Interviewer: The target is a glutathione S-transferase family protein from Pseudomonadota.

Target sequence: MKLYDYAYAPNPRRVHIFLAEKGLDMERVEIDLTKKQQLTPEYQEVNPLCQVPVLETDDGTRISECLAICHYLEDLHPEPNLFGSGPDERAQVLMWNHIVEQEGMPGLAEALRNRINNFRDHALPGPVAYAQLPELVERGRKRARHFLDFMDRRLTGREYLALDRFTIADITLRVAVDMAARMAGKFELTVLEDRAALTAWHARVSERPSIQGGA

Starting binder sequence: MTREERADLLTDAFFDVFDEHPDEDDEDFYDVGFLVIFFSPESPYFDKAAAKARRLIEKILSR

Here is the predicted structure of the unmutated complex.
Amino acid sequence: MKLYDYAYAPNPRRVHIFLAEKGLDMERVEIDLTKKQQLTPEYQEVNPLCQVPVLETDDGTRISECLAICHYLEDLHPEPNLFGSGPDERAQVLMWNHIVEQEGMPGLAEALRNRINNFRDHALPGPVAYAQLPELVERGRKRARHFLDFMDRRLTGREYLALDRFTIADITLRVAVDMAARMAGKFELTVLEDRAALTAWHARVSERPSIQGGA
Amino acid sequence: MTREERADLLTDAFFDVFDEHPDEDDEDFYDVGFLVIFFSPESPYFDKAAAKARRLIEKILSR
């Protein structure tokens, strides 16, 4: 198996953390996003949505989307369990992972991609040129703040996001929180300082080798 | 200097250049912006990313 990725990007990092939790190594094919290699005709044959990461299986099947990639790997390597056991736990893990993907990451991306020139005509990821809308910078910031407040409330009285143990939902949240922290000073956004439960959770997951090494 | 301090310094340098030149269309400026925003001081790729970002910022400032 091999992973088409860019190691510095947030979504490939989700898969790297997952692989490290499973104790798995994987061959990597670098797609340099700074050189727009994801937009080439060659890469569009790998993923027509021009995004990383993509897992190529041993039989040549290609799987995009971090959750789908990790689900495939979970089925091949069920221990340690990162998706929950039984229908109730699996539903909670999928639900909270999806909440982070839909309520957290898009607000951060909206603020970022509409502000900096790197994303001229690429205000949304993918092959279609979308113009930047400067007024969405403030909306993105407000969405990010609401999301961080929501995660802090959810984590109050809980050690982990979805279950009583670390799951893929925590991986997704950690990557979102790290992206927010990198943007914080320039987007007038506080991340951990105002949010005690989120801070405690962040410190807790930071103790994991998969997070410390960022593989 | 810690990895976090390096990451913060490089991020501040990028946004200072961007704030003065918001219409900059240079490929090196794109490279730096992408790298500094996605830095993780905890990543095994951090030292390589930080070195690349520094070189690109210095190249931009020398123009």
């Amino acid at each position: 198996m091999k992973l088409y990725d860019y190691a510095y990007a947030p979504n490939p990092r989700r898969v790297h953390i997952f692989l490290a939790e499973k104790g798995l190594d994987m061959e990597r094919v670098e797609i340099d996003l700074t050189k727009k290699q994801q937009l080439t005709p060659e890469y569009q044959e790998v993923n027509p949505l021009c995004q990383v990461p993509v897992l190529e299986t041993d039989d040549g099947t290609r799987i995009s989307e971090c959750l789908a990639i990790c689900h495939y790997l979970e089925d091949l390597h069920p221990e340690p369990n990162l998706f929950g056991s039984g229908p109730d736990e699996r539903a909670q893990v999928l639900m909270w992972n999806h909440i982070v993907e839909q309520e957290g990451m898009p607000g951060l991306a909206e603020a970022l991609r509409n502000r900096i020139n790197n994303f001229r005509d690429h205000a949304l990821p993918g092959p279609v040129a979308y113009a930047q809308l400067p007024e969405l910078v403030e909306r993105g910031r407000k969405r990010a703040r609401h999301f961080l407040d929501f995660m802090d409330r959810r984590l109050t009285g809980r050690e982990y996001l979805a279950l009583d143990r670390f799951t893929i939902a925590d991986i997704t949240l950690r990557v979102a929180v790290d992206m927010a922290a990198r943007m914080a000073g320039k987007f007038e956004l506080t991340v951990l300082e105002d949010r005690a439960a989120l801070t405690a959770w962040h410190a807790r997951v930071s103790e994991r080798p998969s997070i410390q090494g960022g593989a | 200097m810690t990895r976090e301090e390096r990451a913060d310094l490089l991020t501040d340098a990028f946004f200072d250049v961007f704030d003065e030149h918001p219409d900059e269309d240079d490929e090196d400026f794109y490279d730096v912006g992408f790298l500094v925003i996605f830095f993780s001081p905890e990543s095994p790729y951090f030292d390589k990313a930080a070195a690349k970002a520094r070189r690109l910022i210095e190249k931009i400032l020398s123009r």

Designer: All structures and outcomes here come from comparing computed predictions, not from measurements.

Interviewer: If the starting binder acquires E42D/P44N, which way would binding move?

Designer: Upward, most likely. The start has no reliable placement on the target. Now binder D42 forms a salt bridge with target R174 and rests against I211, while binder N44 hydrogen-bonds to the target backbone at Q212, G213 and G214. Either mutation could be helping to anchor this loop, and the variant becomes the parent.

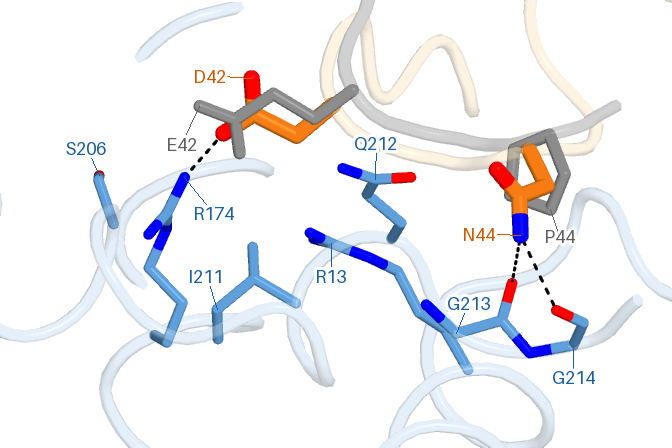
E42D/P44N near target R174 and I211 to G214, with old side chains gray, new ones orange and target residues blue. Here and below, any dashes link polar atoms that lie close in one sampled model; the text counts only contacts that most of the models share.

Interviewer: In which direction does D12T/D31S push binding?

Designer: Upward, by prediction. In the binder's first helix, T12 gives up a salt bridge with target K186. In the second, S31 turns a faint contact with target T34 into a hydrogen bond to its backbone. Binder F14 and F29 also gain contacts with target I116 and N118, respectively. These gains may outweigh the lost bridge, and both mutations are kept.

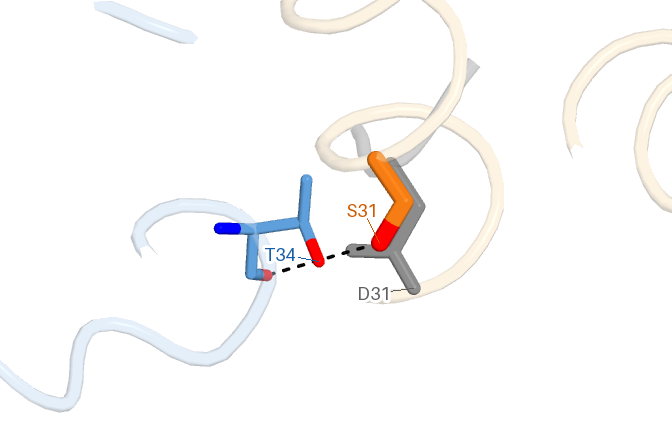
D31S beside target T34.

Interviewer: Choose one label for T11S/F34Y: beneficial, detrimental or neutral.

Designer: Strongly detrimental, as modelled. In the parent, T11 grazes target R182 and second-helix F34 lies against target L33. The variant has no dependable pose, so contacts cannot explain the drop or assign it to either mutation.

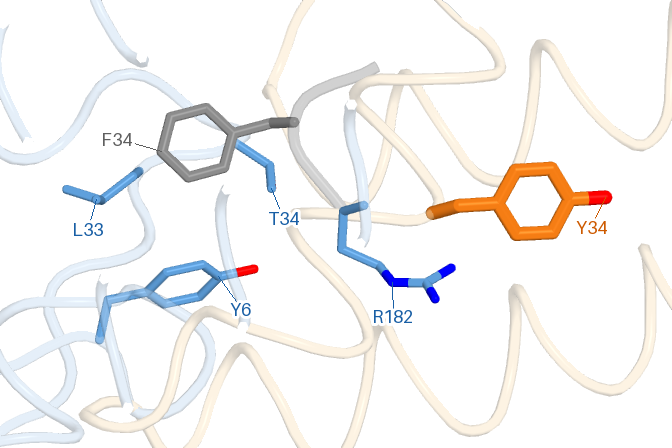
F34Y laid onto the parent's pose, near target Y6, L33 and T34.

Interviewer: Does D19E/F38A weaken the interaction?

Designer: Yes, it is predicted to weaken greatly. Binder E19 forms salt bridges with target R115 and K186, where D19 had no lasting partner. But the binder's F38 ring covered target A9 and P10, whereas alanine meets Y8 instead, and the following binder loop loses contacts. Removing the ring plausibly costs more than the bridges return.

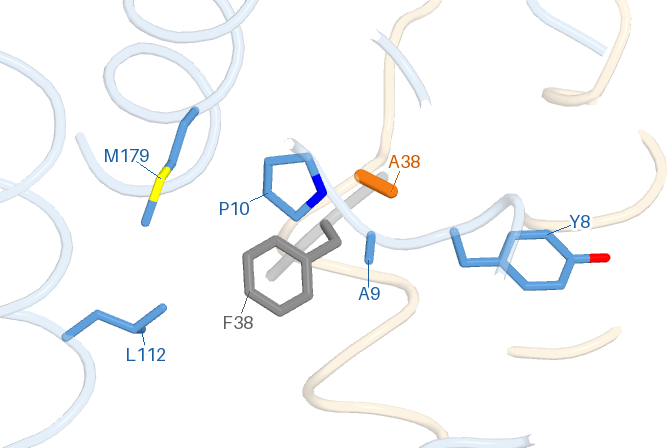
F38A near target Y8, A9 and P10.

Interviewer: Real talk, is L9K/Y30N bad news for binding?

Designer: No, the prediction is about neutral, and the parent stays. Binder position 9 has no stable contact either way. Y30 leaned on target T34, K36 and N118, while N30 makes a backbone hydrogen bond with N118. Other contacts come and go, so the changes may roughly cancel.

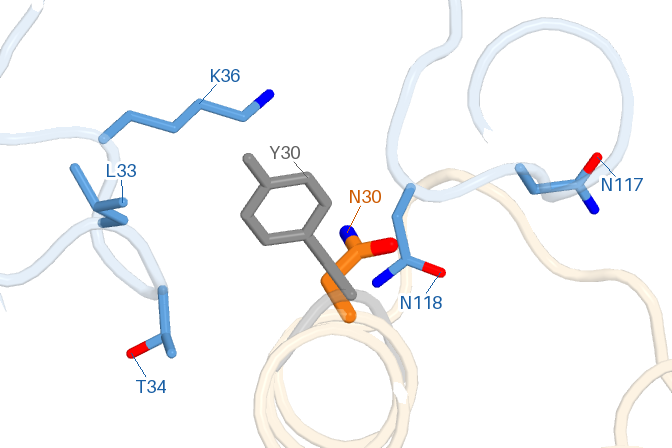
Y30N near target T34, K36 and N118.

Interviewer: Does F15Y/S40N gain or lose affinity compared with the parent?

Designer: It loses predicted affinity. Binder Y15 keeps target I116 and K186 and adds F187. In the binder's loop, however, N40 only skims target R13, which serine sat against, and N44 no longer nestles against target Q212. The loop may accommodate a larger residue poorly, though that mutation isn't isolated.

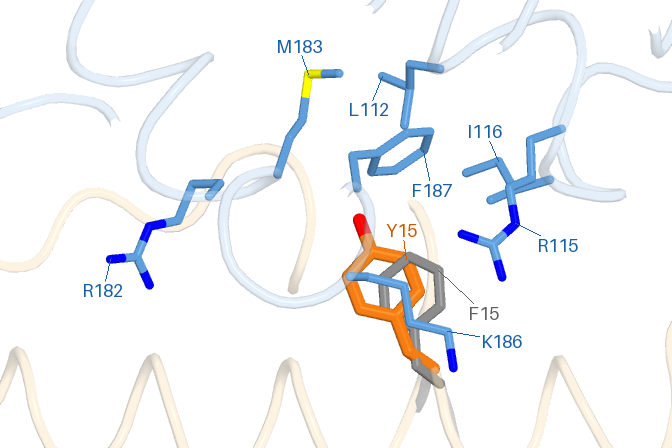
F15Y among target I116, K186 and F187.

Interviewer: Suppose the parent acquires F39E/S43E. Where would binding go?

Designer: Far downward, most likely. Binder F39 lay against target R182, and S43 brushed target R13 and Q212. With glutamates at both loop positions, no convincing pose emerges. Nearby arginines are apparently not enough to make added negative charge useful.

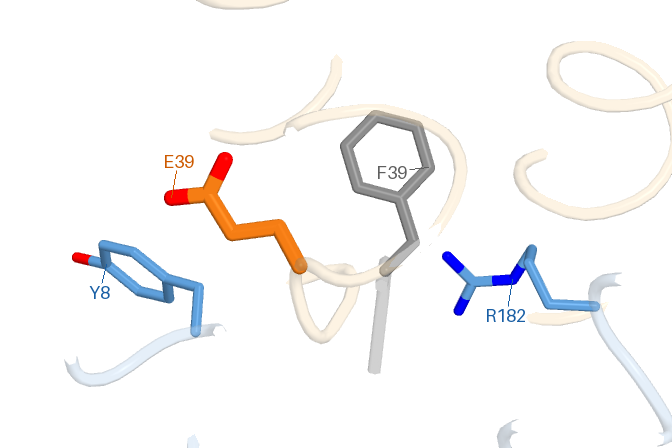
F39E near target Y8 and R182.

Interviewer: Which way does N44S/K48R push binding?

Designer: Downward, in the prediction. Binder S44 loses asparagine's hydrogen bonds to the target backbone at Q212 and G214, while position 48, in the third helix, only grazes target Y8 with either residue. That points tentatively to N44S. The Q212 bond runs backbone to backbone, so asparagine may help by shaping the loop.

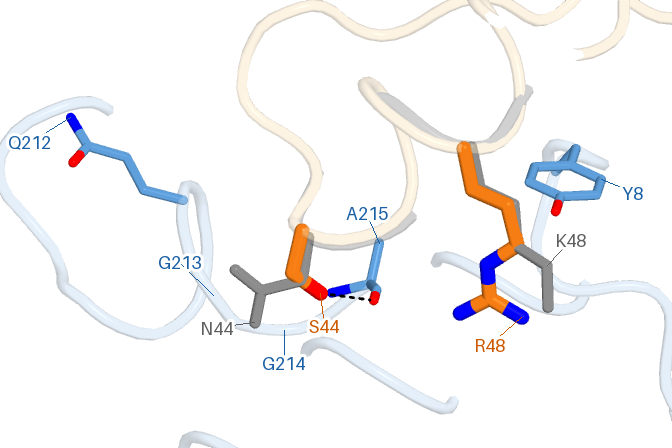
N44S/K48R near target Y8 and Q212 to A215.

Interviewer: Is F29G/S31M beneficial, detrimental or neutral?

Designer: Detrimental, by a large computed margin. Binder G29 keeps the backbone hydrogen bond with target N118 but has no ring to press against it. M31 still touches target T34, without serine's hydrogen bond. Glycine also tends to loosen helices, so both mutations could contribute.

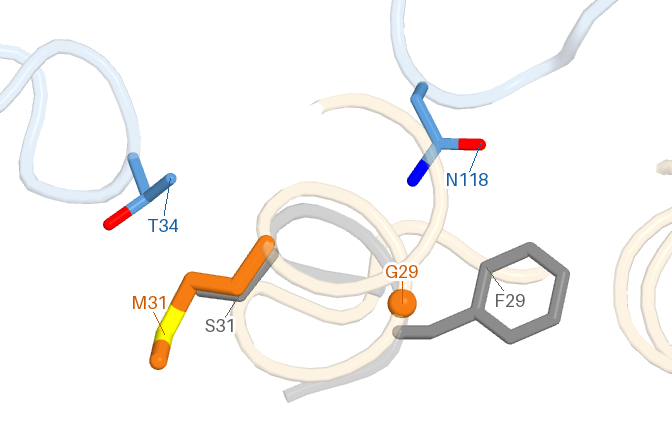
F29G/S31M beside target T34 and N118.

Interviewer: Does I37L/N44G weaken the interaction?

Designer: Yes, the modelled interaction is much weaker. Binder I37, in the second helix, touched target L112 and F119, and leucine retains only L112. Binder G44 loses the hydrogen bonds to target Q212 and G214. This again suggests that asparagine suits the loop, although the altered hydrophobic fit may matter too.

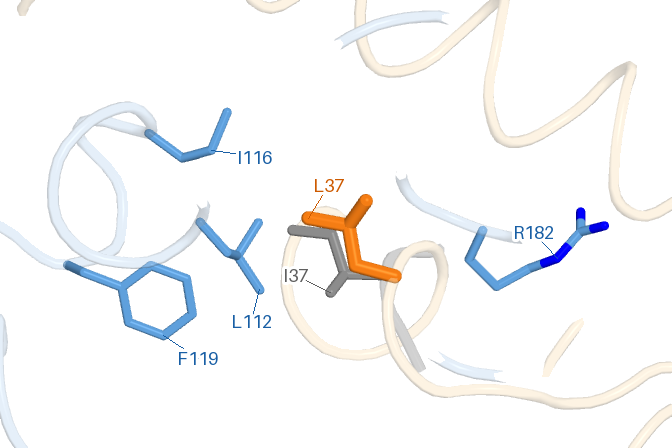
I37L near target L112 and F119.

Interviewer: Frankly, is D19Y/F34D bad news?

Designer: Yes, predicted binding suffers badly, and the binder cannot be placed reliably. Its D19 had no consistent contact, while F34 met target L33. Putting a charge against that nonpolar side chain could be costly, but without a pose, and with D19Y alongside, that remains a guess.

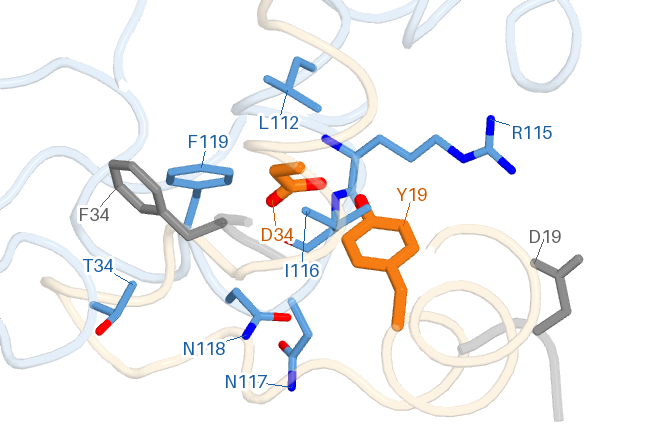
D19Y/F34D laid onto the parent's pose, near target T34, R115 and F119.

Interviewer: Explain whether D19E/G33Y gains or loses affinity.

Designer: It gains a great deal of predicted affinity and becomes the parent. Neither binder position had a steady partner. Now E19 reaches target R115 for a salt bridge, and Y33 lays its ring against hydrophobic target L112 and F119. The pose shifts, bringing binder A7 and T11 onto target R182. Since D19E also appeared in a much poorer variant, it cannot guarantee a gain. Filling the space beside glycine is an appealing explanation, but the credit stays shared.

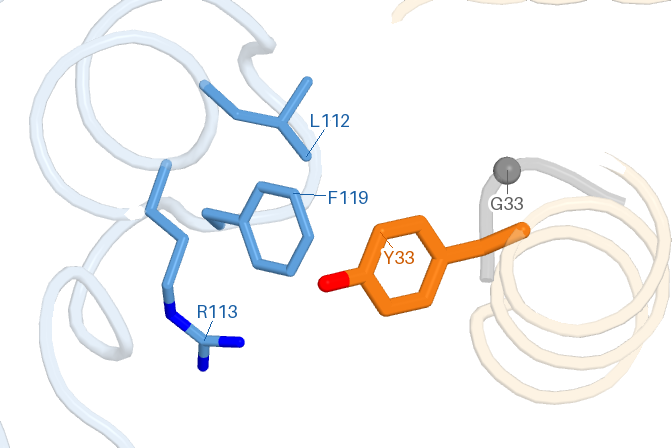
G33Y near target L112, R113 and F119.

Interviewer: If this parent acquires F18S/F34E, which way would binding move?

Designer: Downward, most likely. In this parent, F34 lies across target Y6, Y8, A9 and L33. Glutamate leaves that patch and only brushes target R113. Binder S18 turns a faint contact with target N118 into a hydrogen bond, which seemingly cannot make up for the missing ring at 34.

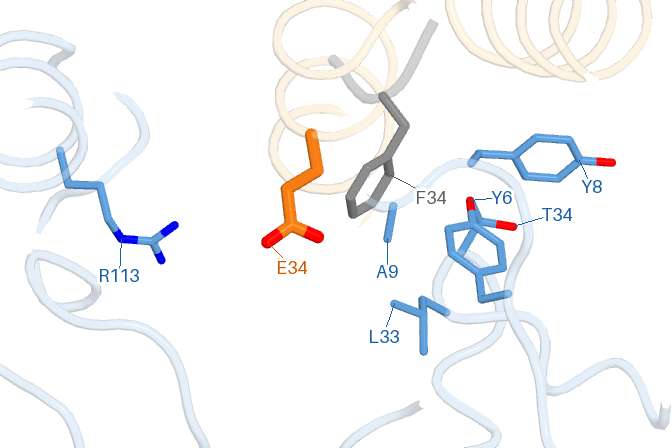
F34E near target Y6, Y8, L33 and R113.

Interviewer: In which direction does E19D/F34Q push binding?

Designer: Steeply downward, as computed. Binder Q34 only skims the patch that phenylalanine covered, and the shorter D19 pairs with target K186 instead of R115. Binder A7 and T11 also let go of target R182. Glutamine is uncharged, so the recurring problem at 34 may be the loss of aromatic surface.

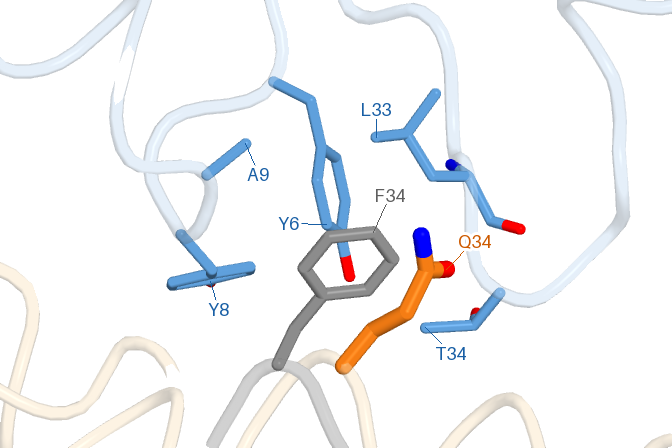
F34Q near target Y8, L33 and T34.

Interviewer: Pick a label for F29G/D42G: beneficial, detrimental or neutral.

Designer: Severely detrimental, by prediction, with no trustworthy pose. Binder F29 sat against target I116, N118 and F119, while D42 made a salt bridge with target R174 and a hydrogen bond to S206. Glycine removes both side chains and adds flexibility, and any of those changes could be responsible.

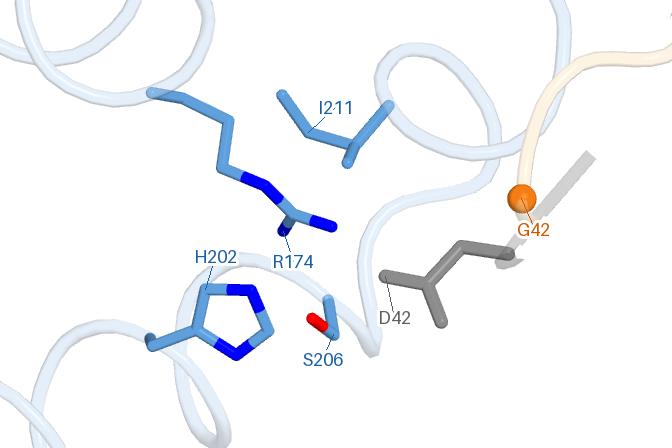
D42G near target R174 and S206.

Interviewer: Does F34Y/F39L weaken the interaction?

Designer: No, it is predicted to tighten, and both mutations are kept. Binder Y34 holds the same target patch of Y6, Y8, A9 and L33. L39 gives up phenylalanine's contacts with target Y8 and A215 and merely grazes R182, but binder Y45 takes those contacts over, and I37 gains target M183. Perhaps leucine makes room for that rearrangement. The earlier drop with F34Y may therefore reflect T11S or the different parent.

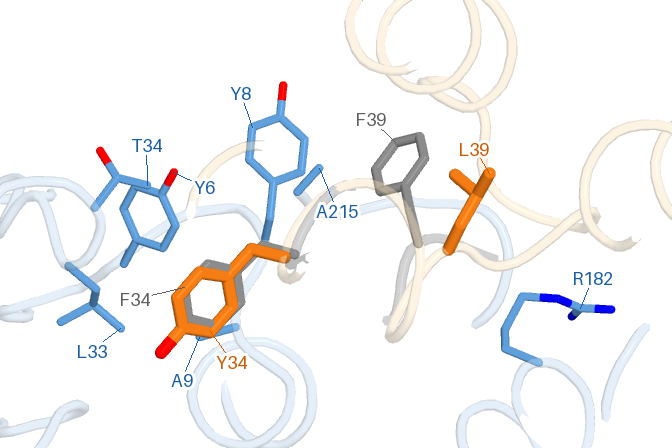
F34Y/F39L near target Y6, Y8, L33, R182 and A215.

Interviewer: Real talk, is L35Y/S40N bad news for binding?

Designer: Yes, expected binding suffers. Binder position 35 touches target Y8 with either residue, but binder Y45 loses its own contact there, perhaps through crowding. N40 rests against target R13 and lacks serine's hydrogen bond to target D178. Both variants carrying S40N fare worse, which hints at a preference for serine.

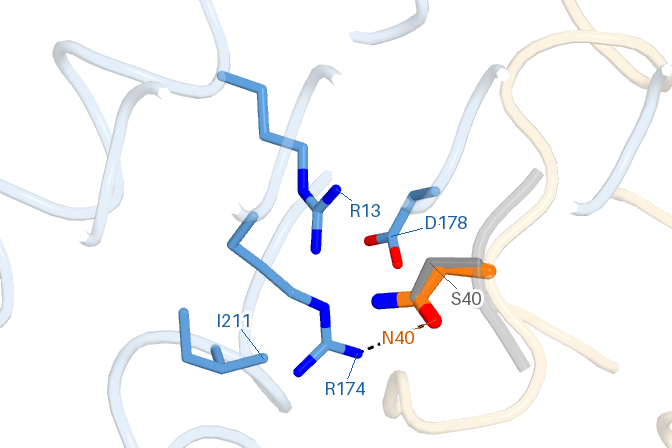
S40N near target R13 and D178.

Interviewer: Which design is best overall?

Designer: The one carrying D12T/D19E/D31S/G33Y/F34Y/F39L/E42D/P44N. It is predicted to bind far better than the start, with a confidently modelled interface.

Its sequence: MTREERADLLTTAFFDVFEEHPDEDDEDFYSVYYLVIFLSPDSNYFDKAAAKARRLIEKILSR

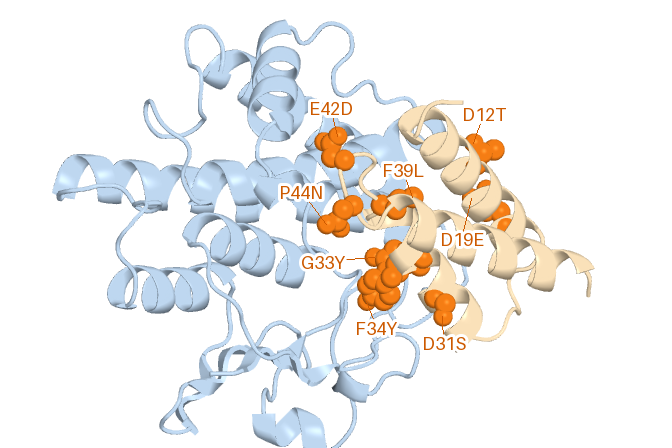
The whole final complex, with the target pale blue, the binder pale orange and side chains that differ from the start as orange spheres.

Interviewer: What does this target want from a binder?

Designer: The predictions favor aromatic and hydrophobic side chains at the center. On the binder's second helix, F29, Y33 and I37 together cover target L112, I116, F119 and M183. A ring at 34 covers target Y6, Y8, A9 and L33, and binder F38 meets target P10 and M179. From the first helix, binder F14 and F15 add to the cover over target I116.

Around that center, they favor well-placed polar groups. Binder E4 and D8 pair with target R182, D16 with target K186, and E19 with target R115. In the binder's loop, they favor a small S40 facing target D178, an acidic D42 facing target R174, and N44 along the target backbone at Q212. Binder positions 9 and 30 look more tolerant.

They argue against swapping the ring at binder position 34 for an acid or amide, stripping the side chains at 29, 38 or 42, replacing S40 or N44, and adding glutamates at 39 and 43. Because the mutations come in pairs, these preferences are inferences, but new polar contacts repeatedly fail to rescue variants that lose a well-seated central ring.